Researcher: The target is a transcription factor, or possibly one domain of it: MNVKEVFCDNCFKWKKREDLVEARGELYCEECGSVLIRTDDYNPKRERKYTIRAKGIDHRFNWLMRDEQSGKYVFGSPKKTICQLIFTEKELARDDIPYMLYNDAFEVEEVEE

The starting minibinder is: QPSSLEDRFLVIDVDLMLKILKDGSEIEMIKRFEAKGKKEVVEKAKSFSNKFQMVILLQQAQLIEEAEEEEQQQQ

Structure prediction before any mutation:
């Protein structure tokens, strides 16, 4: 959890992480006991999403895609709507292709949505 | 009508890419393109120090060649 400071509306003060009590995935103000961050509001590890393209070939057909029905990976054209084009590092590692993110053969762009 | 080659989904199977790399089969692919006189493909493939780039290029070149041969035979 990478929370540095949180404002407490009840104390009307900024609270440092060391002044918070963590219980059951929630963060509480140690002074007043108010819940400052709930589990569903706290996401310190946003899962990063990427598109991956093979370098050195025709750019129209160089997109990494996974067929959602078969789970197979291909490089091809993003015109098909039934293929996954945006991946997380966790998904690629699960499918034994984490090198898609690190090998110089591939151009990786982070997607914010 | 435009060529059907541009409308084909030229897809490179990642499992096959990995098998070619594991088996070292890219050497035979290069020899086949040399025998066919495809100098540009061979020179570009050999220009890559990264084996993934080399194999991906060779697979794409093979798919394009197969599509062109199929189109000629169906004329």
């Amino acid at each position: 959890m990478n929370v540095k400071e949180v404002f407490c509306d009840n104390c009307f003060k900024w609270k440092k992480r060391e002044d918070l009590v963590e219980a059951r995935g929630e963060l509480y103000c140690e002074e007043c006991g108010s819940v400052l961050i709930r589990t569903d509001d706290y996401n310190p590890k946003r899962e990063r999403k990427y598109t991956i393209r093979a370098k050195g070939i025709d750019h129209r057909f160089n997109w990494l895609m996974r067929d959602e029905q078969s789970g197979k990976y291909v490089f091809g054209s993003p015109k098909k709507t039934i293929c996954q084009l945006i991946f997380t590092e966790k998904e690629l590692a699960r499918d034994d292709i984490p090198y898609m993110l690190y090998n110089d053969a591939f151009e990786v762009e982070e997607v914010e949505e | 009508q435009p060529s059907s080659l541009e409308d084909r989904f030229l897809v490179i199977d990642v499992d096959l890419m990995l098998k070619i790399l594991k088996d070292g089969s890219e050497i035979e692919m290069i020899k086949r393109f040399e025998a066919k006189g495809k100098k540009e493909v061979v020179e570009k493939a050999k220009s890559f120090s990264n084996k993934f780039q080399m194999v991906i290029l060779l697979q794409q070149a093979q798919l394009i060649e197969e599509a062109e041969e199929e189109e000629q035979q169906q004329q």

Modeller: All structures and binding outcomes here are computational estimates, and none has been measured.

Researcher: Rate Q60L in the binder as positive, negative or null for affinity.

Modeller: Strongly negative, by prediction. Binder Gln60, in helix 4, only grazes target Ile57, Asp58 and Phe61, yet with leucine there is no reliable bound pose. Leucine cannot hydrogen-bond through its side chain, so the polar amide may matter more than those light contacts suggest. The starting design remains the template, the best so far.

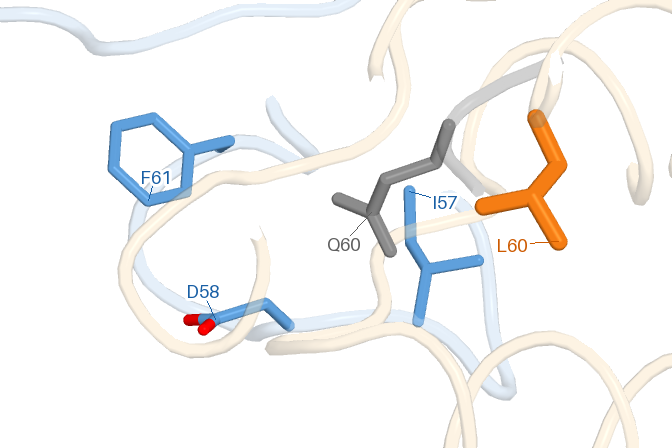
Q60L on the earlier pose, with the old side chain gray, the new one orange and target Ile57, Asp58 and Phe61 blue. The close-ups each come from a single predicted structure, whose polar contacts are dashed; the description keeps to bonds found in a majority of the models.

Researcher: Does the F9L candidate lose or gain affinity relative to the template?

Modeller: Neither, as modelled. At this binder loop position, neither phenylalanine nor leucine keeps a steady contact with the target, so the smaller hydrophobe has little to change. The template stays.

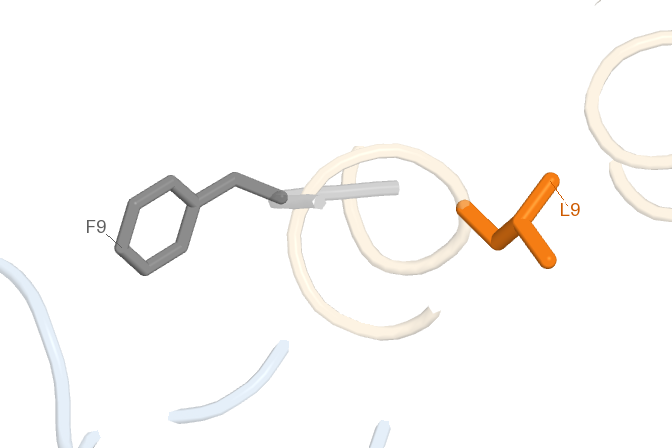
F9L, with the old binder laid onto the new pose and no target residue near enough to draw.

Researcher: Is the interaction likely to be reinforced by L10S/V11M?

Modeller: No, it is predicted to stay about as it is. In the binder's loop, Leu10 rests against target Phe61 and Val11 against target Val74. Afterwards, Ser10 lies against target Gly76 and Met11 only brushes target Phe75. Binder Glu6, Met17 and Phe48 pick up contacts with target Lys80, Phe75 and Ile57 respectively, which may offset the lost hydrophobic packing. Neither substitution is kept.

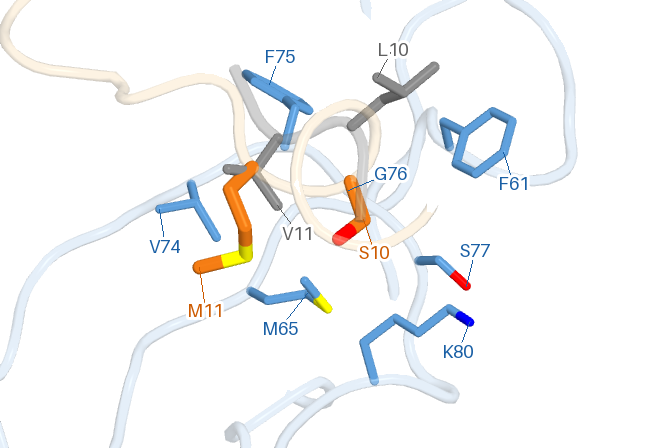
L10S/V11M amid target residues including Phe61, Val74, Phe75 and Gly76.

Researcher: Would I56L be preferred over the template for engaging the target?

Modeller: Yes, it is predicted to bind better. Binder Ile56, in helix 4, touches target Ala54 and Ile57. Leucine keeps Ile57 and trades Ala54 for Phe75, while binder Ile12 stops packing on that ring. Leucine branches farther from the backbone, which may help it reach the larger aromatic surface. I56L enters the template.

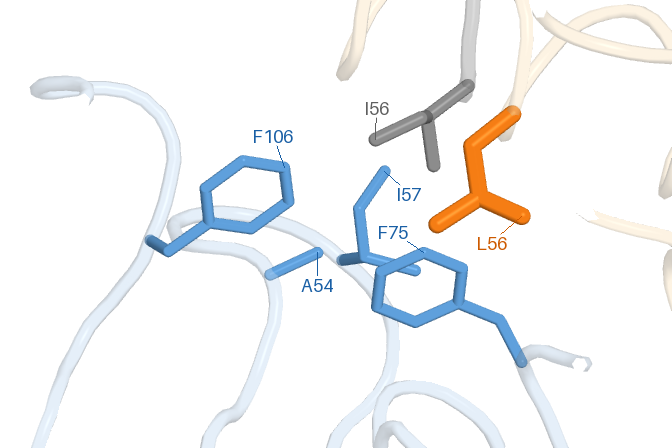
I56L with target Ala54, Ile57, Phe75 and Phe106.

Researcher: Is D7S/N50A a favourable change for binding?

Modeller: No, the prediction is unfavourable. Binder loop residue Asn50 hydrogen-bonds to target Asn103 and Asp104 and sits against Ala105. Alanine touches target Ala105 and Phe12 but cannot supply those bonds. Binder position 7 merely swaps a glancing contact with target Lys80 for one with Phe61. The lost amide is a plausible cause, though the substitutions are not separated, and both are dropped.

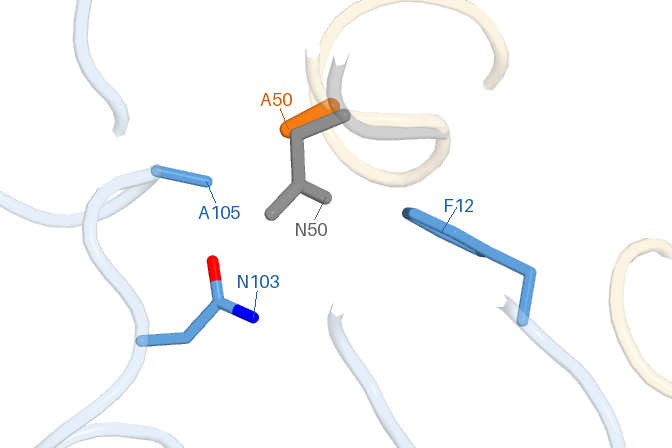
N50A near target Phe12, Asn103 and Ala105, with the old binder laid onto the new pose.

Researcher: State how F48N alters the interaction.

Modeller: It leaves the predicted interaction essentially unaltered. Binder Phe48, in a loop, leans on target Gly56 and Ile57, whereas asparagine finds no lasting partner. Binder Asn50 also loses its hydrogen bond to target Asp104. These contacts appear dispensable, and the template is unchanged.

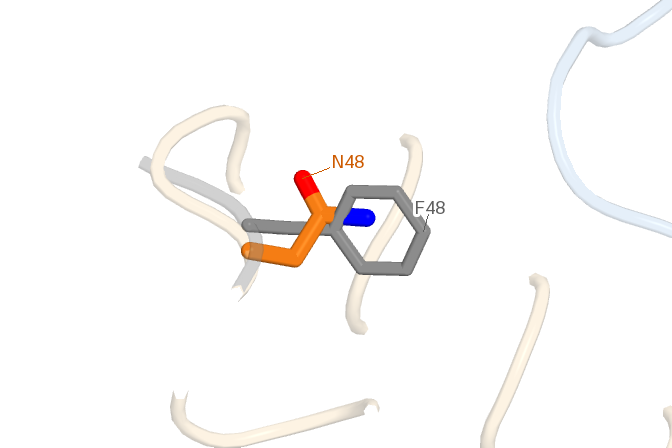
F48N, with the old binder laid onto the new pose and no target residue within drawing range.

Researcher: Is I12P positive, negative or null for affinity?

Modeller: Very negative, in the prediction. The backbone of binder loop residue Ile12 hydrogen-bonds to the backbone of target Phe75, and the proline candidate cannot be placed with confidence. Proline has no amide hydrogen and restricts the backbone, either of which could upset this pairing. Ile12 stays.

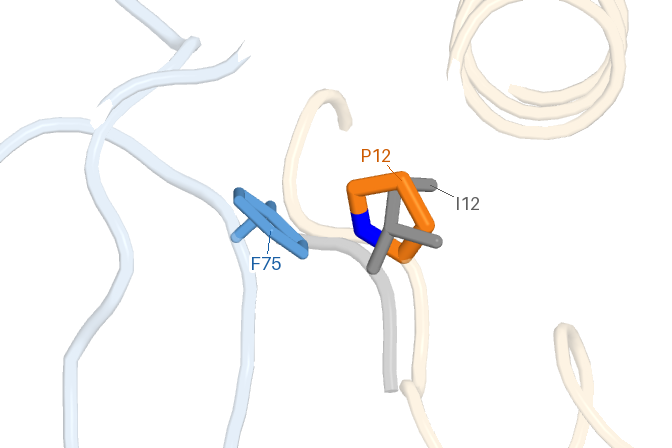
I12P laid onto the earlier pose beside target Phe75.

Researcher: Does L10M gain or lose affinity against the template?

Modeller: No real gain or loss is expected. Methionine lies against target Phe61 just as binder Leu10 does, one flexible hydrophobe standing in for another. The template keeps leucine.

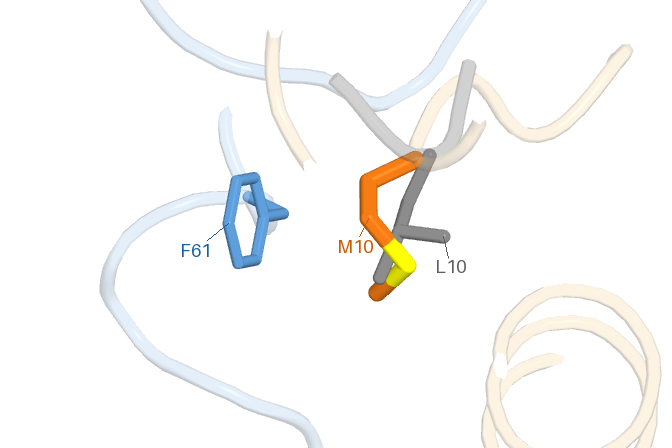
L10M beside target Phe61.

Researcher: Is I12H/Q60F likely to reinforce the interaction?

Modeller: No, it is predicted to undermine it severely. In the template, binder Ile12 pairs with the backbone of target Phe75, and binder Gln60 hydrogen-bonds to the backbone of target Phe61. The candidate has no dependable pose and is set aside. Losing the glutamine amide echoes Q60L, but the more polar histidine may also disturb the loop.

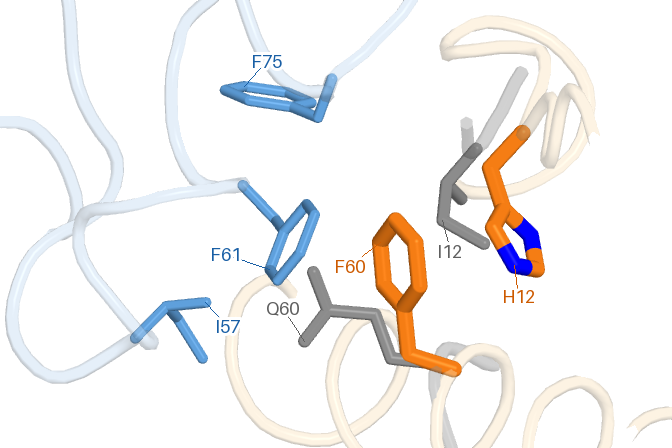
I12H/Q60F laid onto the earlier pose, with target Ile57, Phe61 and Phe75.

Researcher: Would the F9N/F52I candidate be preferred over the template?

Modeller: Yes, its modelled binding is better. Binder Phe52, in helix 4, contacts target Tyr99, Asn103 and Phe106, while isoleucine settles against Ala105 and Phe106. Binder position 9 touches target Lys80 before and after, and binder Glu6 gains a backbone hydrogen bond to that lysine. A compact hydrophobe may fit better at 52, or asparagine may help the loop settle; the pair cannot tell us which. Both join I56L in the template.

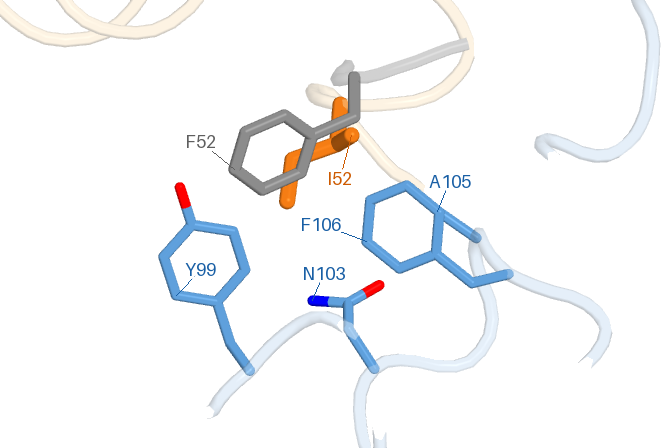
F52I with target Tyr99, Asn103, Ala105 and Phe106.

Researcher: Could you say whether L10W/D13W is favourable for binding?

Modeller: It is computed to be highly unfavourable. Binder Trp10 retains leucine's contact with target Phe61. Binder Asp13, in the same loop, only skims target Lys72, Tyr73 and Val74, whereas Trp13 presses against Lys72 and Val74. Elsewhere, binder Glu6 loses its bond to target Lys80, and binder Asn50 leaves target Ala105. The bulky rings may shift the binder, or the lost negative charge may matter. Neither is retained.

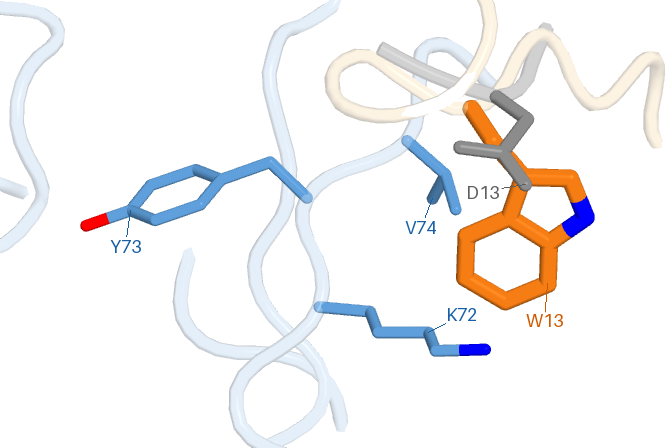
D13W with target Lys72, Tyr73 and Val74.

Researcher: How does N9H/D13T alter the interaction?

Modeller: The predicted interaction is greatly diminished. Binder Asn9 lies against target Lys80 and binder Asp13 lightly touches the target strand around Lys72, but the candidate gives no trustworthy pose. Removing a negative charge near a lysine could be responsible, although histidine may contribute. The template holds.

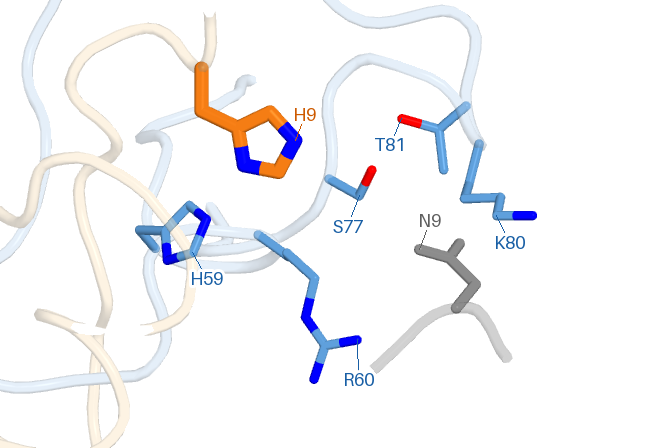
N9H laid onto the earlier pose, with target residues including Arg60, Ser77 and Lys80.

Researcher: Rate D7E/L10I for affinity.

Modeller: Null, most likely, going by the prediction. Binder Glu7 keeps aspartate's charge and its faint contact with target Lys80, and binder Ile10 meets target Phe61 as leucine does. Chemistry and contacts hardly change, and the template stays.

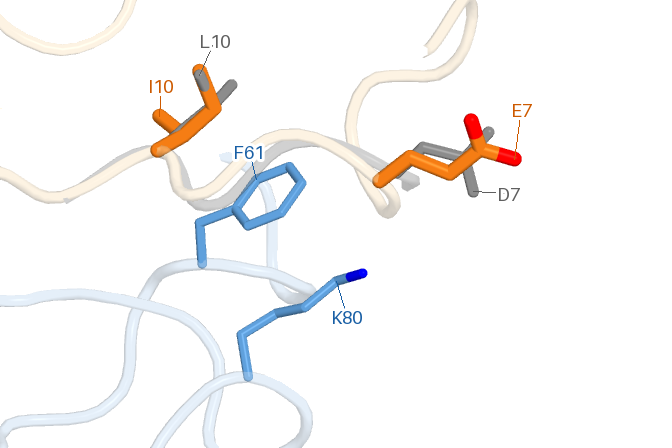
D7E/L10I with target Phe61 and Lys80.

Researcher: Does I12M/D13T lose or gain affinity?

Modeller: It loses a great deal of predicted affinity. Binder Ile12 pairs with target Phe75 and binder Asp13 sits beside the same strand, but no convincing complex emerges once both are replaced. Methionine can still form backbone hydrogen bonds, so suspicion leans toward D13T, though this pair does not isolate it. Both are dropped.

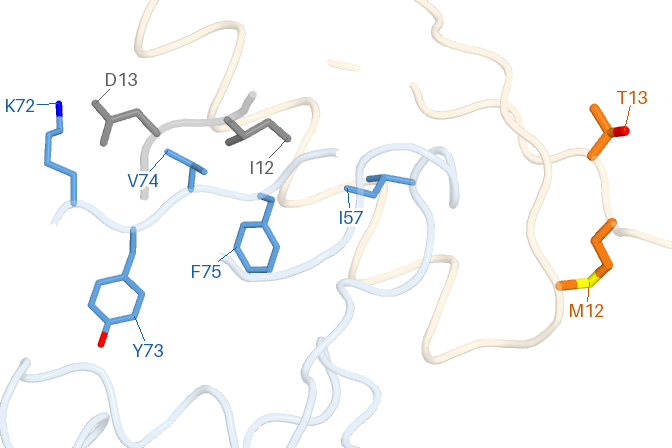
I12M/D13T laid onto the earlier pose, with target Ile57 and Lys72 through Phe75.

Researcher: Is the interaction likely to be reinforced by D13I alone?

Modeller: No, it is expected to be badly undermined. The candidate has no reliable pose, which the light contacts of binder Asp13 with target Lys72, Tyr73 and Val74 do not readily explain. Asp13 does form a salt bridge with Lys72 in the starting design, and every replacement tried removes its charge, so electrostatic attraction is a reasonable inference. Aspartate stays.

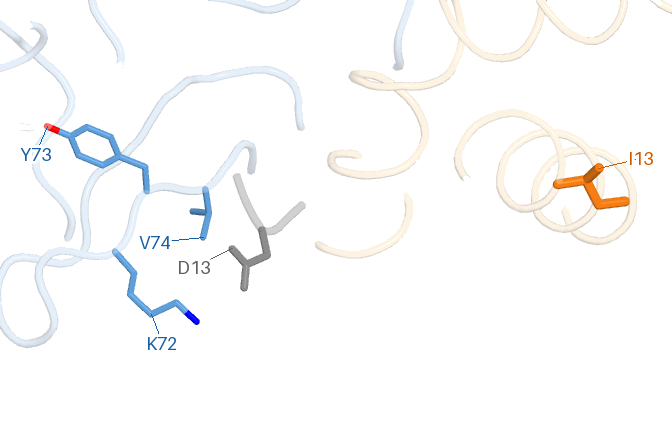
D13I laid onto the earlier pose, with target Lys72, Tyr73 and Val74.

Researcher: Would V14W/K44Q be preferred for engaging the target?

Modeller: No, the template is predicted to bind better and is kept. Binder Val14, in helix 1, pairs its backbone with target Tyr73 and nestles among Tyr73, Val74, Phe75 and Met100. Tryptophan keeps the pairing, gives up Val74, reaches target Phe106 and Tyr99, and hydrogen-bonds to the latter. In binder helix 3, Lys44 bonds to the backbone of target Gly56, which Gln44 scarcely touches. Binder Glu6 also loses its bond to target Lys80. The ring's added contacts may not repay those losses, but either substitution could be responsible.

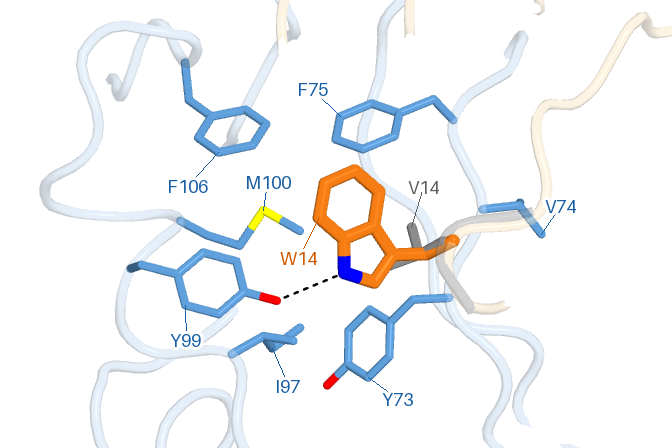
V14W amid target residues including Tyr73, Phe75, Tyr99, Met100 and Phe106.

Researcher: Is Q60I a favourable change?

Modeller: No, it is predicted to be very unfavourable. In this template, binder Gln60 lies against target Ile57 and Asp58 and hydrogen-bonds to the Asp58 backbone. With isoleucine, the binder cannot be confidently placed. As with leucine and phenylalanine, a nonpolar side chain seems a poor substitute for an amide near target backbone. Gln60 stays.

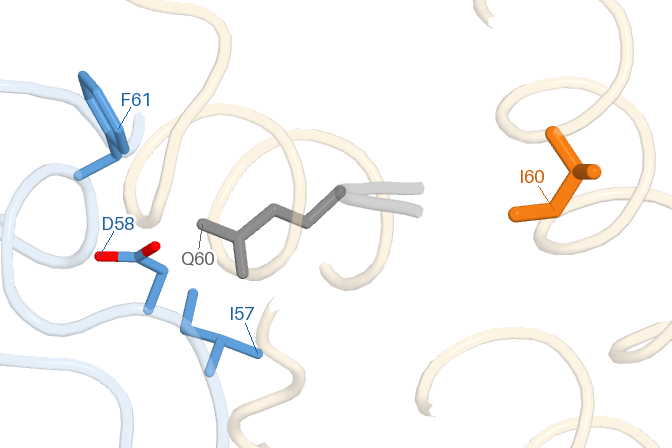
Q60I laid onto the earlier pose, with target Ile57, Asp58 and Phe61.

Researcher: Which design is best overall?

Modeller: The one carrying F9N/F52I/I56L, which has a confidently modelled interface and is predicted to bind far better than the start: QPSSLEDRNLVIDVDLMLKILKDGSEIEMIKRFEAKGKKEVVEKAKSFSNKIQMVLLLQQAQLIEEAEEEEQQQQ

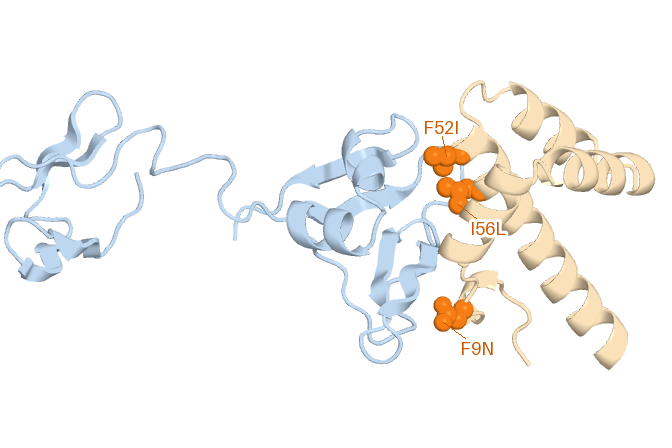
The final complex, with the target pale blue, the binder pale orange and side chains that differ from the start as orange spheres.

Researcher: What does this target want from a binder?

Modeller: The predictions favour backbone pairing from binder Ile12 and Val14 to target Phe75 and Tyr73, surrounded by moderately sized hydrophobes. On the binder, Val14 reaches target Met100, Leu18 meets Tyr99, Leu56 covers Phe75, and Ile52, favoured together with Asn9, meets Ala105 and Phe106.

They also favour particular polar binder residues: Gln60 near the backbone of target Asp58, and Asp13 near target Lys72. Binder Asn50 and Lys44, bonding to target Asn103 and Gly56, look worth keeping, though that evidence comes from paired substitutions.

Binder positions 9, 10, 11 and 48 tolerate some variation. The predictions argue against proline at 12, removing the charge at 13 and hydrophobes at 60, and they suggest caution with tryptophan at 10 or 14, since a larger side chain need not improve modelled binding.